# Designing a minibinder against a phage helix-turn-helix protein

The site considered here mixes oily leucine, isoleucine and valine side chains with charged groups and exposed backbone. A binder has to cover the oily patches without leaving polar atoms stripped of water and short of a partner. The target is a helix-turn-helix DNA binding domain protein from Caudoviricetes, and the binder is a minibinder of 94 residues. All structures and binding effects described here are computed, and none has been measured.

Target sequence: MTQSTSREAYSALGPVLGERQREVLHILQYSPVALCGWDIANKLGVPPNYVSPRIKELVDQGLVSESHRAVYRPTNRKAIYWQAIV

Starting binder: QEPLTPEQRRMLRDLDRKIRIARRIVRKFGDMTIKKINYAFVRRGKNLRLVIRAIAYKPDGSVHAIFVNFDKNGNVIAVVPLTGPEAEVIAAKQ

Predicted complex (target, then binder):
Amino acid sequence: MTQSTSREAYSALGPVLGERQREVLHILQYSPVALCGWDIANKLGVPPNYVSPRIKELVDQGLVSESHRAVYRPTNRKAIYWQAIV
Amino acid sequence: QEPLTPEQRRMLRDLDRKIRIARRIVRKFGDMTIKKINYAFVRRGKNLRLVIRAIAYKPDGSVHAIFVNFDKNGNVIAVVPLTGPEAEVIAAKQ
């Protein structure tokens, strides 16, 4: 029982955040408003496909959540807007 | 105030259990003083998942923000320890 419980908790321990994950999380933590993937990509100077996997990872880790969905005006496309869990 | 329904009482008991699990997990990260434990929900579309956030300090004063993720069945599915600037932002907002 105790050994099994300890092993389960230990195996659920996620890896330390990578640099790319930290960059995305930092932007969201310092933003006063929720940002979509395009906003984050623009701030980092990278393509959106650099950002999307980081967002998914951060959501899976419980550090980022969907805030709302809205049209991103520059592309006129619906986007998910993200916020950091603080 | 209105008294809690049986369902509300059950939900609070479940939350208390998860907080106890999270506190136990935090103690495995060393000699820490837990300053605050809060919960939050992570949403993606229709999926909602509970996360427990613990803010704790080691004797050297370093801040640790430890996130314990639970699925809807109450199982721990991820434990994510943050240190450094990202953890400091979280601690400052609590």
């Amino acid at each position: 029982m105790t050994q099994s419980t300890s092993r389960e908790a230990y195996s659920a321990l996620g890896p330390v955040l990578g640099e790319r994950q930290r960059e995305v999380l930092h932007i969201l933590q310092y933003s006063p408003v929720a940002l979509c993937g395009w906003d984050i990509a623009n701030k980092l100077g990278v393509p959106p496909n650099y950002v999307s996997p980081r967002i998914k990872e951060l959501v899976d880790q419980g550090l980022v959540s969907e805030s709302h969905r809205a049209v991103y005006r520059p592309t006129n496309r619906k986007a998910i807007y993200w916020q950091a869990i603080v | 105030q209105e008294p809690l329904t049986p369902e509300q009482r059950r939900m609070l008991r479940d939350l208390d259990r998860k907080i106890r699990i999270a506190r136990r997990i935090v103690r495995k990260f060393g000699d820490m003083t837990i300053k605050k434990i809060n919960y939050a929900f992570v949403r993606r579309g229709k999926n909602l998942r509970l996360v427990i956030r613990a803010i704790a300090y080691k004797p050297d004063g370093s801040v640790h923000a430890i996130f314990v993720n639970f699925d809807k069945n109450g199982n721990v599915i991820a434990v994510v320890p943050l240190t450094g600037p990202e953890a400091e932002v979280i601690a400052a907002k609590q």

Each round makes a substitution in the incumbent, the best design so far, and the variant takes over only if it ranks higher.

## 1. V89L

Q: Binder V89, in helix 3, rests against target Q29 and Y30. What does the longer leucine of V89L do?

A: Predicted binding is essentially unchanged, and the starting design remains the incumbent. Leucine meets the same target residues, which suggests that there is room for an extra carbon but little to gain from it.

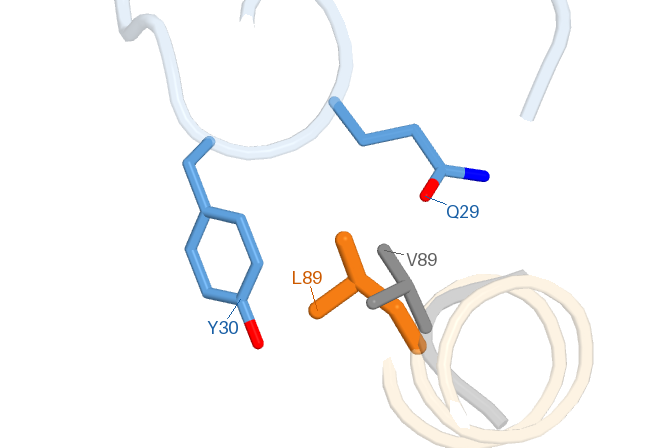
V89L beside target Q29 and Y30, with the old side chain gray, the new one orange and target residues blue. Dashes in these pictures mark polar contacts in a single prediction; the text goes by what most predictions agree on, which may be fewer bonds.

## 2. R43Q

Q: Binder R43, in strand 1, hydrogen-bonds through its backbone to target S65 and E66. It also lies against E66, forms a salt bridge with it and bonds to the backbone of target S67. How does R43Q fare?

A: It ranks far lower, so R43 stays. The variant has no reliable placement on the target. Glutamine could in principle keep the backbone bonds, so the loss probably reflects arginine's charge or reach.

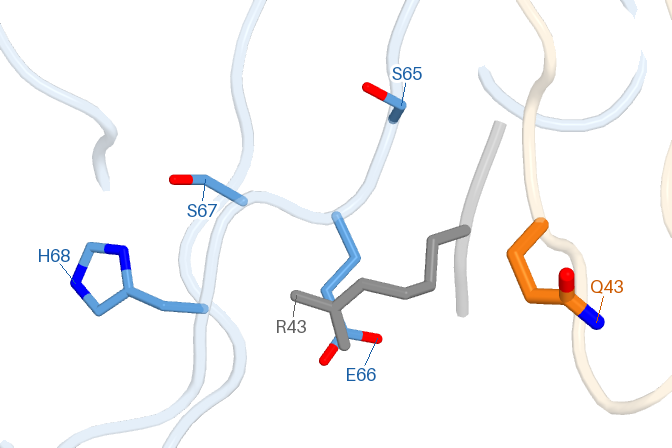
R43Q with target S65, E66, S67 and H68.

## 3. R44S

Q: Next along strand 1, binder R44 leans on target W82. What follows when R44S shortens it?

A: The modelled interface improves, and R44S is carried forward. Serine gives up the tryptophan contact and only grazes target V59 and E66. These contacts do not explain the gain, though the flexible arginine may have cost more to hold in place than it contributed.

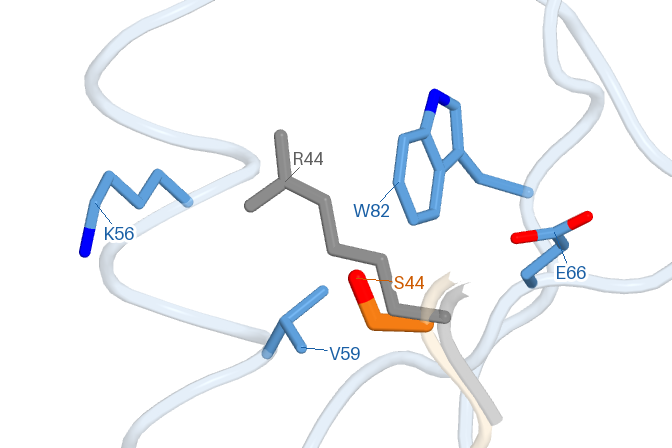
R44S with target K56, V59, E66 and W82.

## 4. V51H

Q: Binder V51, in strand 2, makes only glancing contact with target G62. What is the effect of V51H?

A: It is predicted to impair binding severely and is dropped. No dependable bound arrangement emerges. Valine suits a strand and takes little space, whereas a larger, polar ring may crowd the approach to the target.

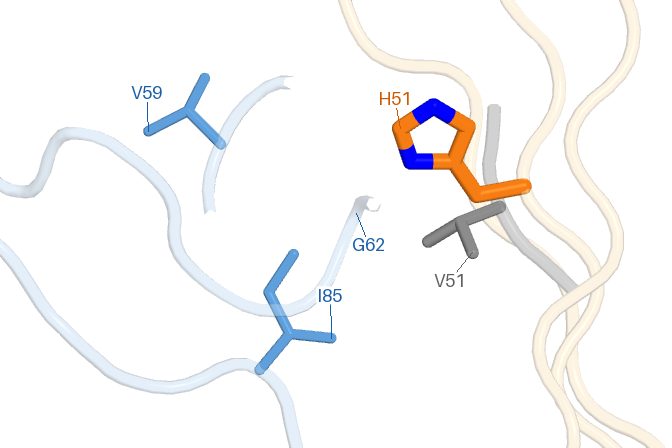
V51H with target V59, G62 and I85.

## 5. F67L

Q: The ring of binder F67, in strand 3, sits against target L63 and I85. How does F67L, another hydrophobic choice, compare?

A: It ranks lower, and F67 is retained. Leucine reaches L63 but not I85. Binder A40 and V42 also lose I85, and binder R53 stops packing against target V86. The ring seems to help seat this end of the target against the binder's sheet.

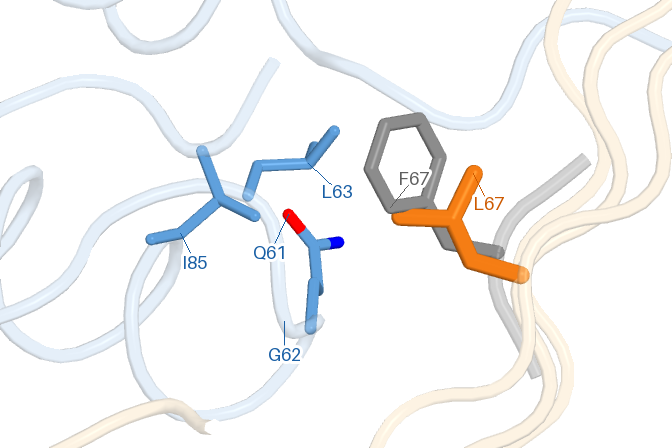
F67L with target Q61, G62, L63 and I85.

## 6. N69P

Q: Binder N69, also in strand 3, hydrogen-bonds to the backbone of target Q61 and G62. What happens with N69P?

A: Predicted binding is sharply reduced, and the incumbent stands. The complex cannot be modelled with confidence. Proline has no side-chain amide to offer the target and no backbone NH, so it probably removes those bonds while also distorting the strand.

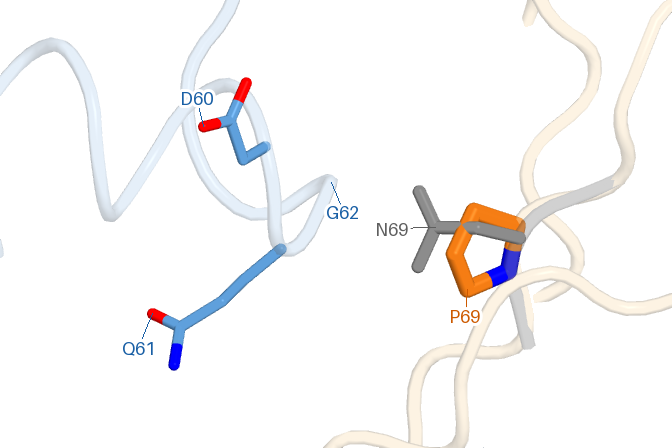
N69P laid onto the earlier design's pose, with target D60, Q61 and G62.

## 7. N69D

Q: N69D keeps the shape of the binder asparagine that bonds to target Q61 and G62, but turns its amide into a carboxylate. How does it rank?

A: Far lower, with no trustworthy pose, so N69 stays. Charged aspartate cannot donate a hydrogen bond to a backbone carbonyl, and nearby target D60 may repel it. Matching the shape is apparently not enough.

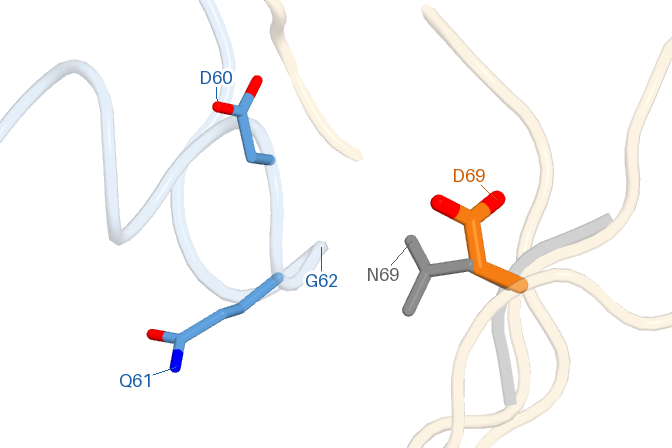
N69D laid onto the earlier design's pose, with target D60, Q61 and G62.

## 8. A78K

Q: Binder A78, in strand 4, just brushes target A12 and D60. What comes of the long, positive side chain of A78K?

A: The substitution is predicted to be advantageous and joins R44S in the incumbent. Lysine lies along target D60 and Q61. Elsewhere, binder V79 trades target L13 for Y10, binder F29 loses L13, and binder R53 no longer packs against target V86. The likely benefit is that lysine covers surface beyond alanine's reach while bringing positive charge near an aspartate.

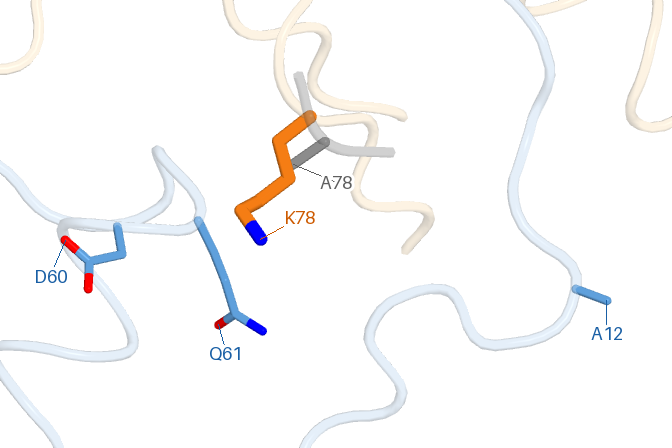
A78K with target A12, D60 and Q61.

## 9. I21N

Q: Binder I21, in helix 2, has no lasting contact with the target. What does I21N do?

A: The modelled interface deteriorates greatly, and the variant is set aside. Asparagine makes no steady contact either, but the pose shifts and binder V79 loses target Y10. The effect is presumably indirect, perhaps acting through the way helix 2 sits within the binder.

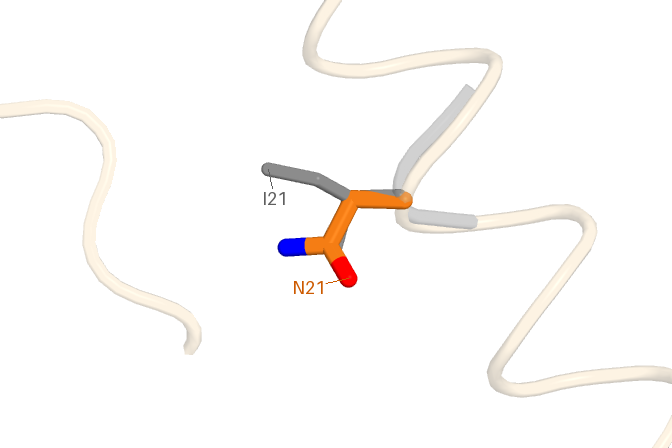
I21N with the old binder laid onto the new pose and no target residue close enough to draw.

## 10. R53I

Q: Binder R53, in strand 2, hydrogen-bonds to the backbone of V86, the last residue of the target sequence. How does the hydrophobic R53I fare?

A: It is predicted to be very damaging, so arginine remains. The binder finds no convincing position on the target. Although isoleucine suits strands, its side chain cannot donate a hydrogen bond, and that probably matters more here.

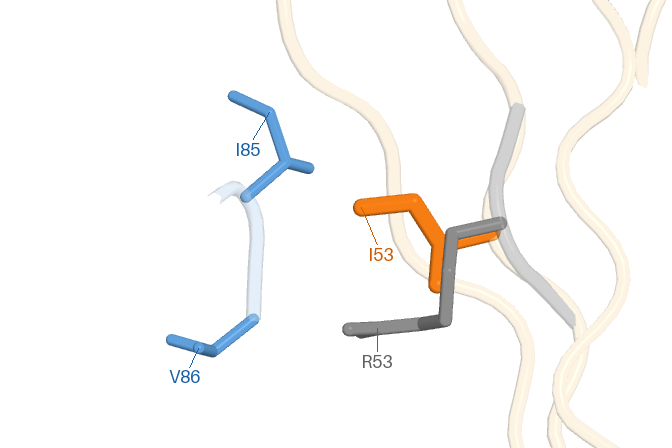
R53I laid onto the earlier design's pose, with target I85 and V86.

## 11. N69T

Q: In the present incumbent, binder N69 bonds to the backbone of target Q61. What happens when N69T offers a hydroxyl in place of the amide?

A: The variant ranks far lower and is not kept. Threonine only skims target Q61 and G62. Binder R49 also loses its bond to the backbone of target V59, and binder V79 parts from target Y10. The hydroxyl probably sits too close to its own strand to span the gap.

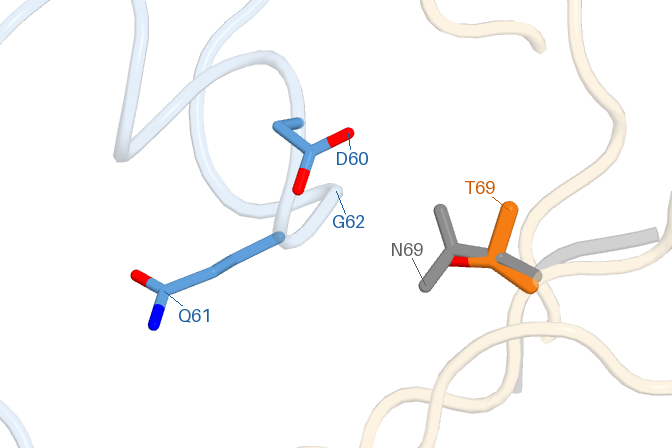
N69T with target D60, Q61 and G62.

## 12. I21S

Q: Binder I21 still has no steady partner on the target. What is the result of placing a small polar residue in helix 2 with I21S?

A: Predicted binding is improved, and the incumbent becomes I21S+R44S+A78K. Serine has no persistent target contact either, so the contacts leave the gain unexplained. Serine and asparagine are both polar yet have opposite effects, so polarity alone is no guide at this position.

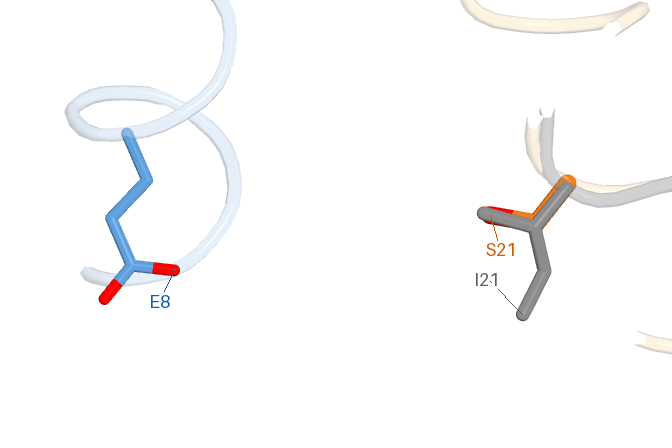
I21S with target E8.

## 13. F67L

Q: Binder F67 continues to touch target L63 and I85. How does F67L do now that A78K and I21S are present?

A: Once again it is predicted to impair binding, and phenylalanine stays. Leucine holds only L63. Binder R53 picks up target I85, but binder A40, V80 and I90 lose target I85, L63 and V86, respectively. A similar result in both backgrounds strengthens the inference that the ring supports the packing around it.

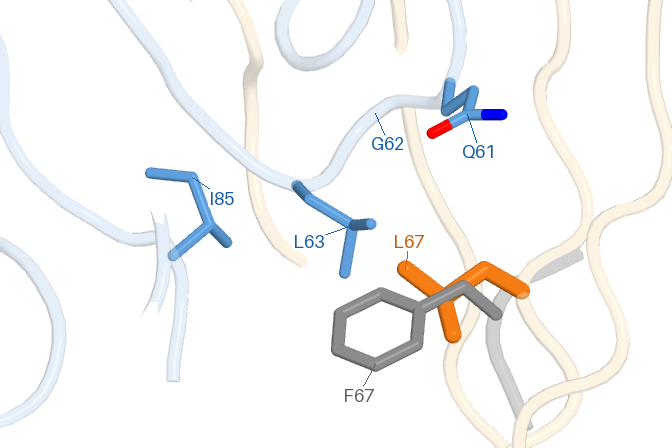
F67L with target Q61, G62, L63 and I85.

## 14. N69L

Q: N69L replaces the binder amide that bonds to target Q61 with a hydrocarbon of similar size. Where does it rank?

A: Far below the incumbent, which is retained. Leucine settles against target G62 without the hydrogen bond, and binder R49 loses both its bond to target V59 and its contact with D60. Nonpolar contact seems a poor exchange for satisfying the target's backbone.

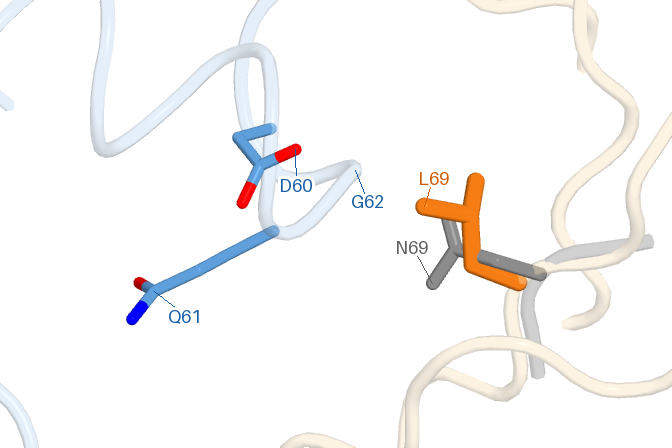
N69L with target D60, Q61 and G62.

## 15. N69Q

Q: N69Q keeps the amide with which binder N69 reaches target Q61, but sets it one carbon farther out. What is the effect?

A: Predicted binding is reduced, though less than with the other replacements here, and N69 stays. Glutamine bonds to the backbone of target D60 and Q61, while binder K78 loses its contact with Q61. The amide probably supplies suitable chemistry, with the extra length disturbing a neighbour. An added hydrogen bond need not improve a design.

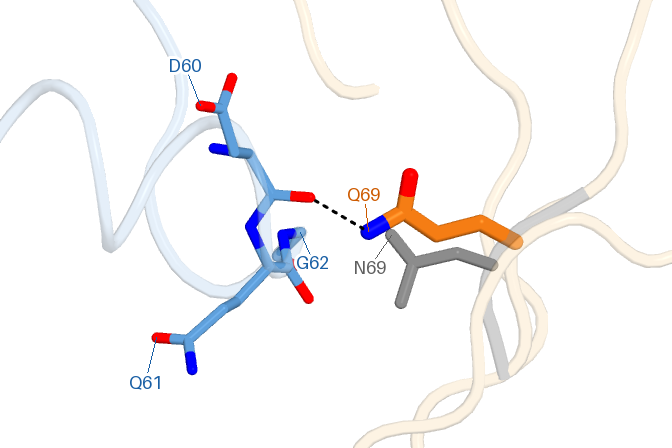
N69Q with target D60, Q61 and G62.

## 16. R53L

Q: Binder R53 still bonds to the backbone of target V86. What does R53L, which branches farther from the strand than isoleucine does, bring about?

A: Predicted binding is greatly reduced, and the incumbent is unchanged. No well-defined complex results. Moving the branch does not restore a hydrogen-bond donor, which again points to the lost polar link.

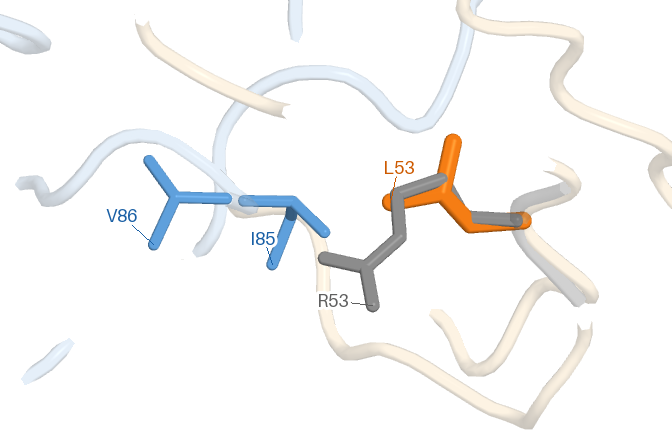
R53L laid onto the earlier design's pose, with target I85 and V86.

## 17. R53A

Q: R53A trims the binder arginine that reaches target V86 down to a methyl group. How does the interface respond?

A: The modelled interface deteriorates markedly, and R53A is discarded. Alanine touches V86 without bonding to it. Binder V42 leaves target G62, S65 and I85 for V59, binder K78 gains a bond to the backbone of target D60, and binder P81 meets target L13. Since even a small residue does poorly, crowding alone is unlikely to explain the results at this position.

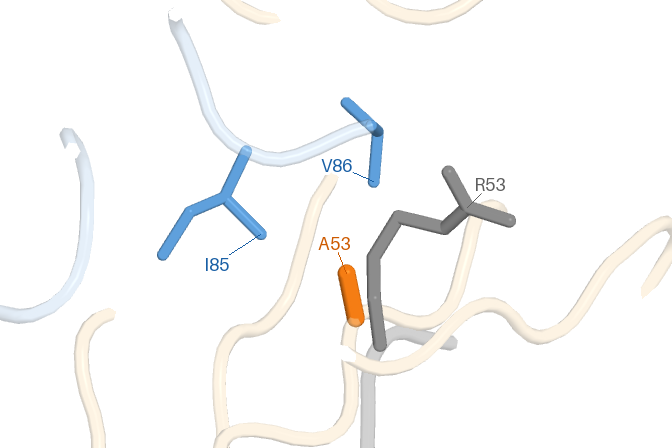
R53A with target I85 and V86.

## 18. R53V

Q: R53V puts a compact, strand-favoring residue where binder R53 bonds to target V86. How does it compare?

A: It ranks far lower, and R53 is kept. The binder's placement becomes uncertain. Isoleucine, leucine, alanine and valine all lack arginine's reach, charge and hydrogen-bond donors, so these rounds cannot tell which of those properties matters most.

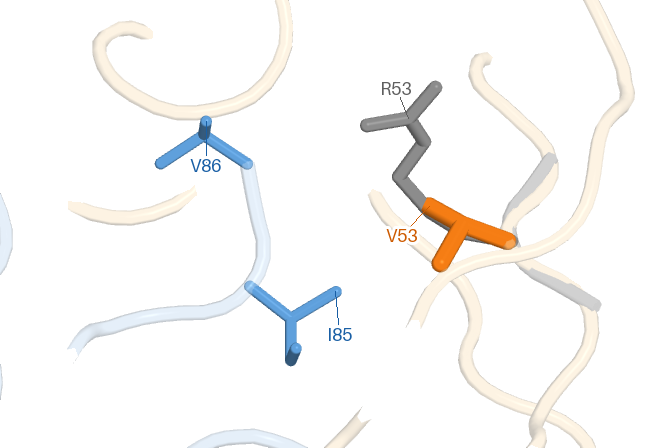
R53V laid onto the earlier design's pose, with target I85 and V86.

## 19. V89T

Q: Binder V89 lies against target Q29 and Y30. What happens when V89T swaps one of its methyl groups for a hydroxyl?

A: The substitution is predicted to be tolerated, ranking about level with the incumbent, which stays. Threonine keeps the packing and adds a hydrogen bond to Y30, while binder P81 gains contact with target L13. The new bond may simply repay the cost of taking the hydroxyl out of water.

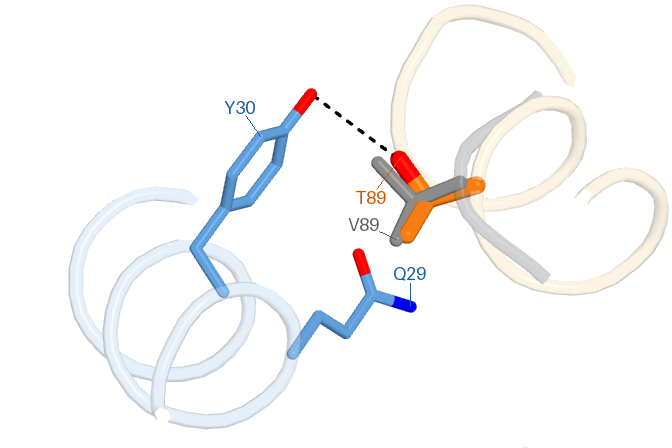
V89T with target Q29 and Y30.

## What this target wants from a binder

The best design overall is I21S+R44S+A78K. It ranks far higher than the start, and its interface is predicted with confidence.

Final binder: QEPLTPEQRRMLRDLDRKIRSARRIVRKFGDMTIKKINYAFVRSGKNLRLVIRAIAYKPDGSVHAIFVNFDKNGNVIKVVPLTGPEAEVIAAKQ

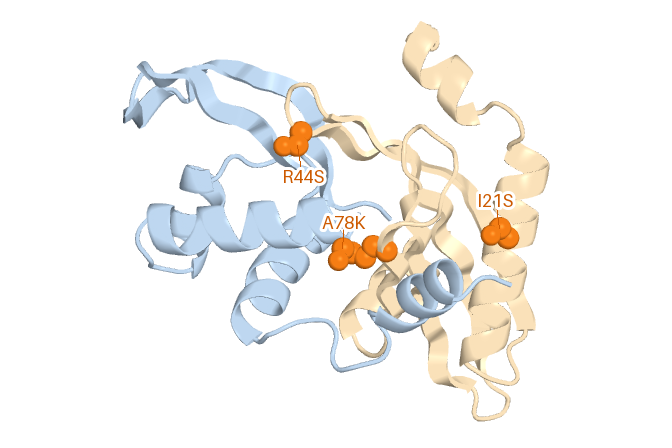
The whole final complex, with the target pale blue, the binder pale orange and the side chains that differ from the start as orange spheres.

The predictions favor a binder that supplies well-placed partners for the target's exposed backbone. That means asparagine at binder position 69 for target Q61, arginine at 53 for target V86, and arginine at 43, where the binder's backbone pairs with target S65 and E66. The starting salt bridge from R43 is not seen in the final model, so the reason for that last preference is less certain.

Between these polar links, the predictions favor an aromatic ring at binder position 67, spanning target L63 and I85. Binder A40, V42, V80, L82 and I90 add hydrophobic contact in the model, although no round tests them. Lysine is preferred to alanine at binder position 78, beside target D60 and Q61. Serine is favored at binder positions 44 and 21 for reasons the contacts do not reveal, while position 89 accepts valine, leucine or threonine about equally.

The changes to avoid in the binder, by these predictions, are nonpolar residues at 53, glutamine at 43, leucine at 67, histidine at 51, asparagine at 21, and replacements of N69, especially those that remove its amide.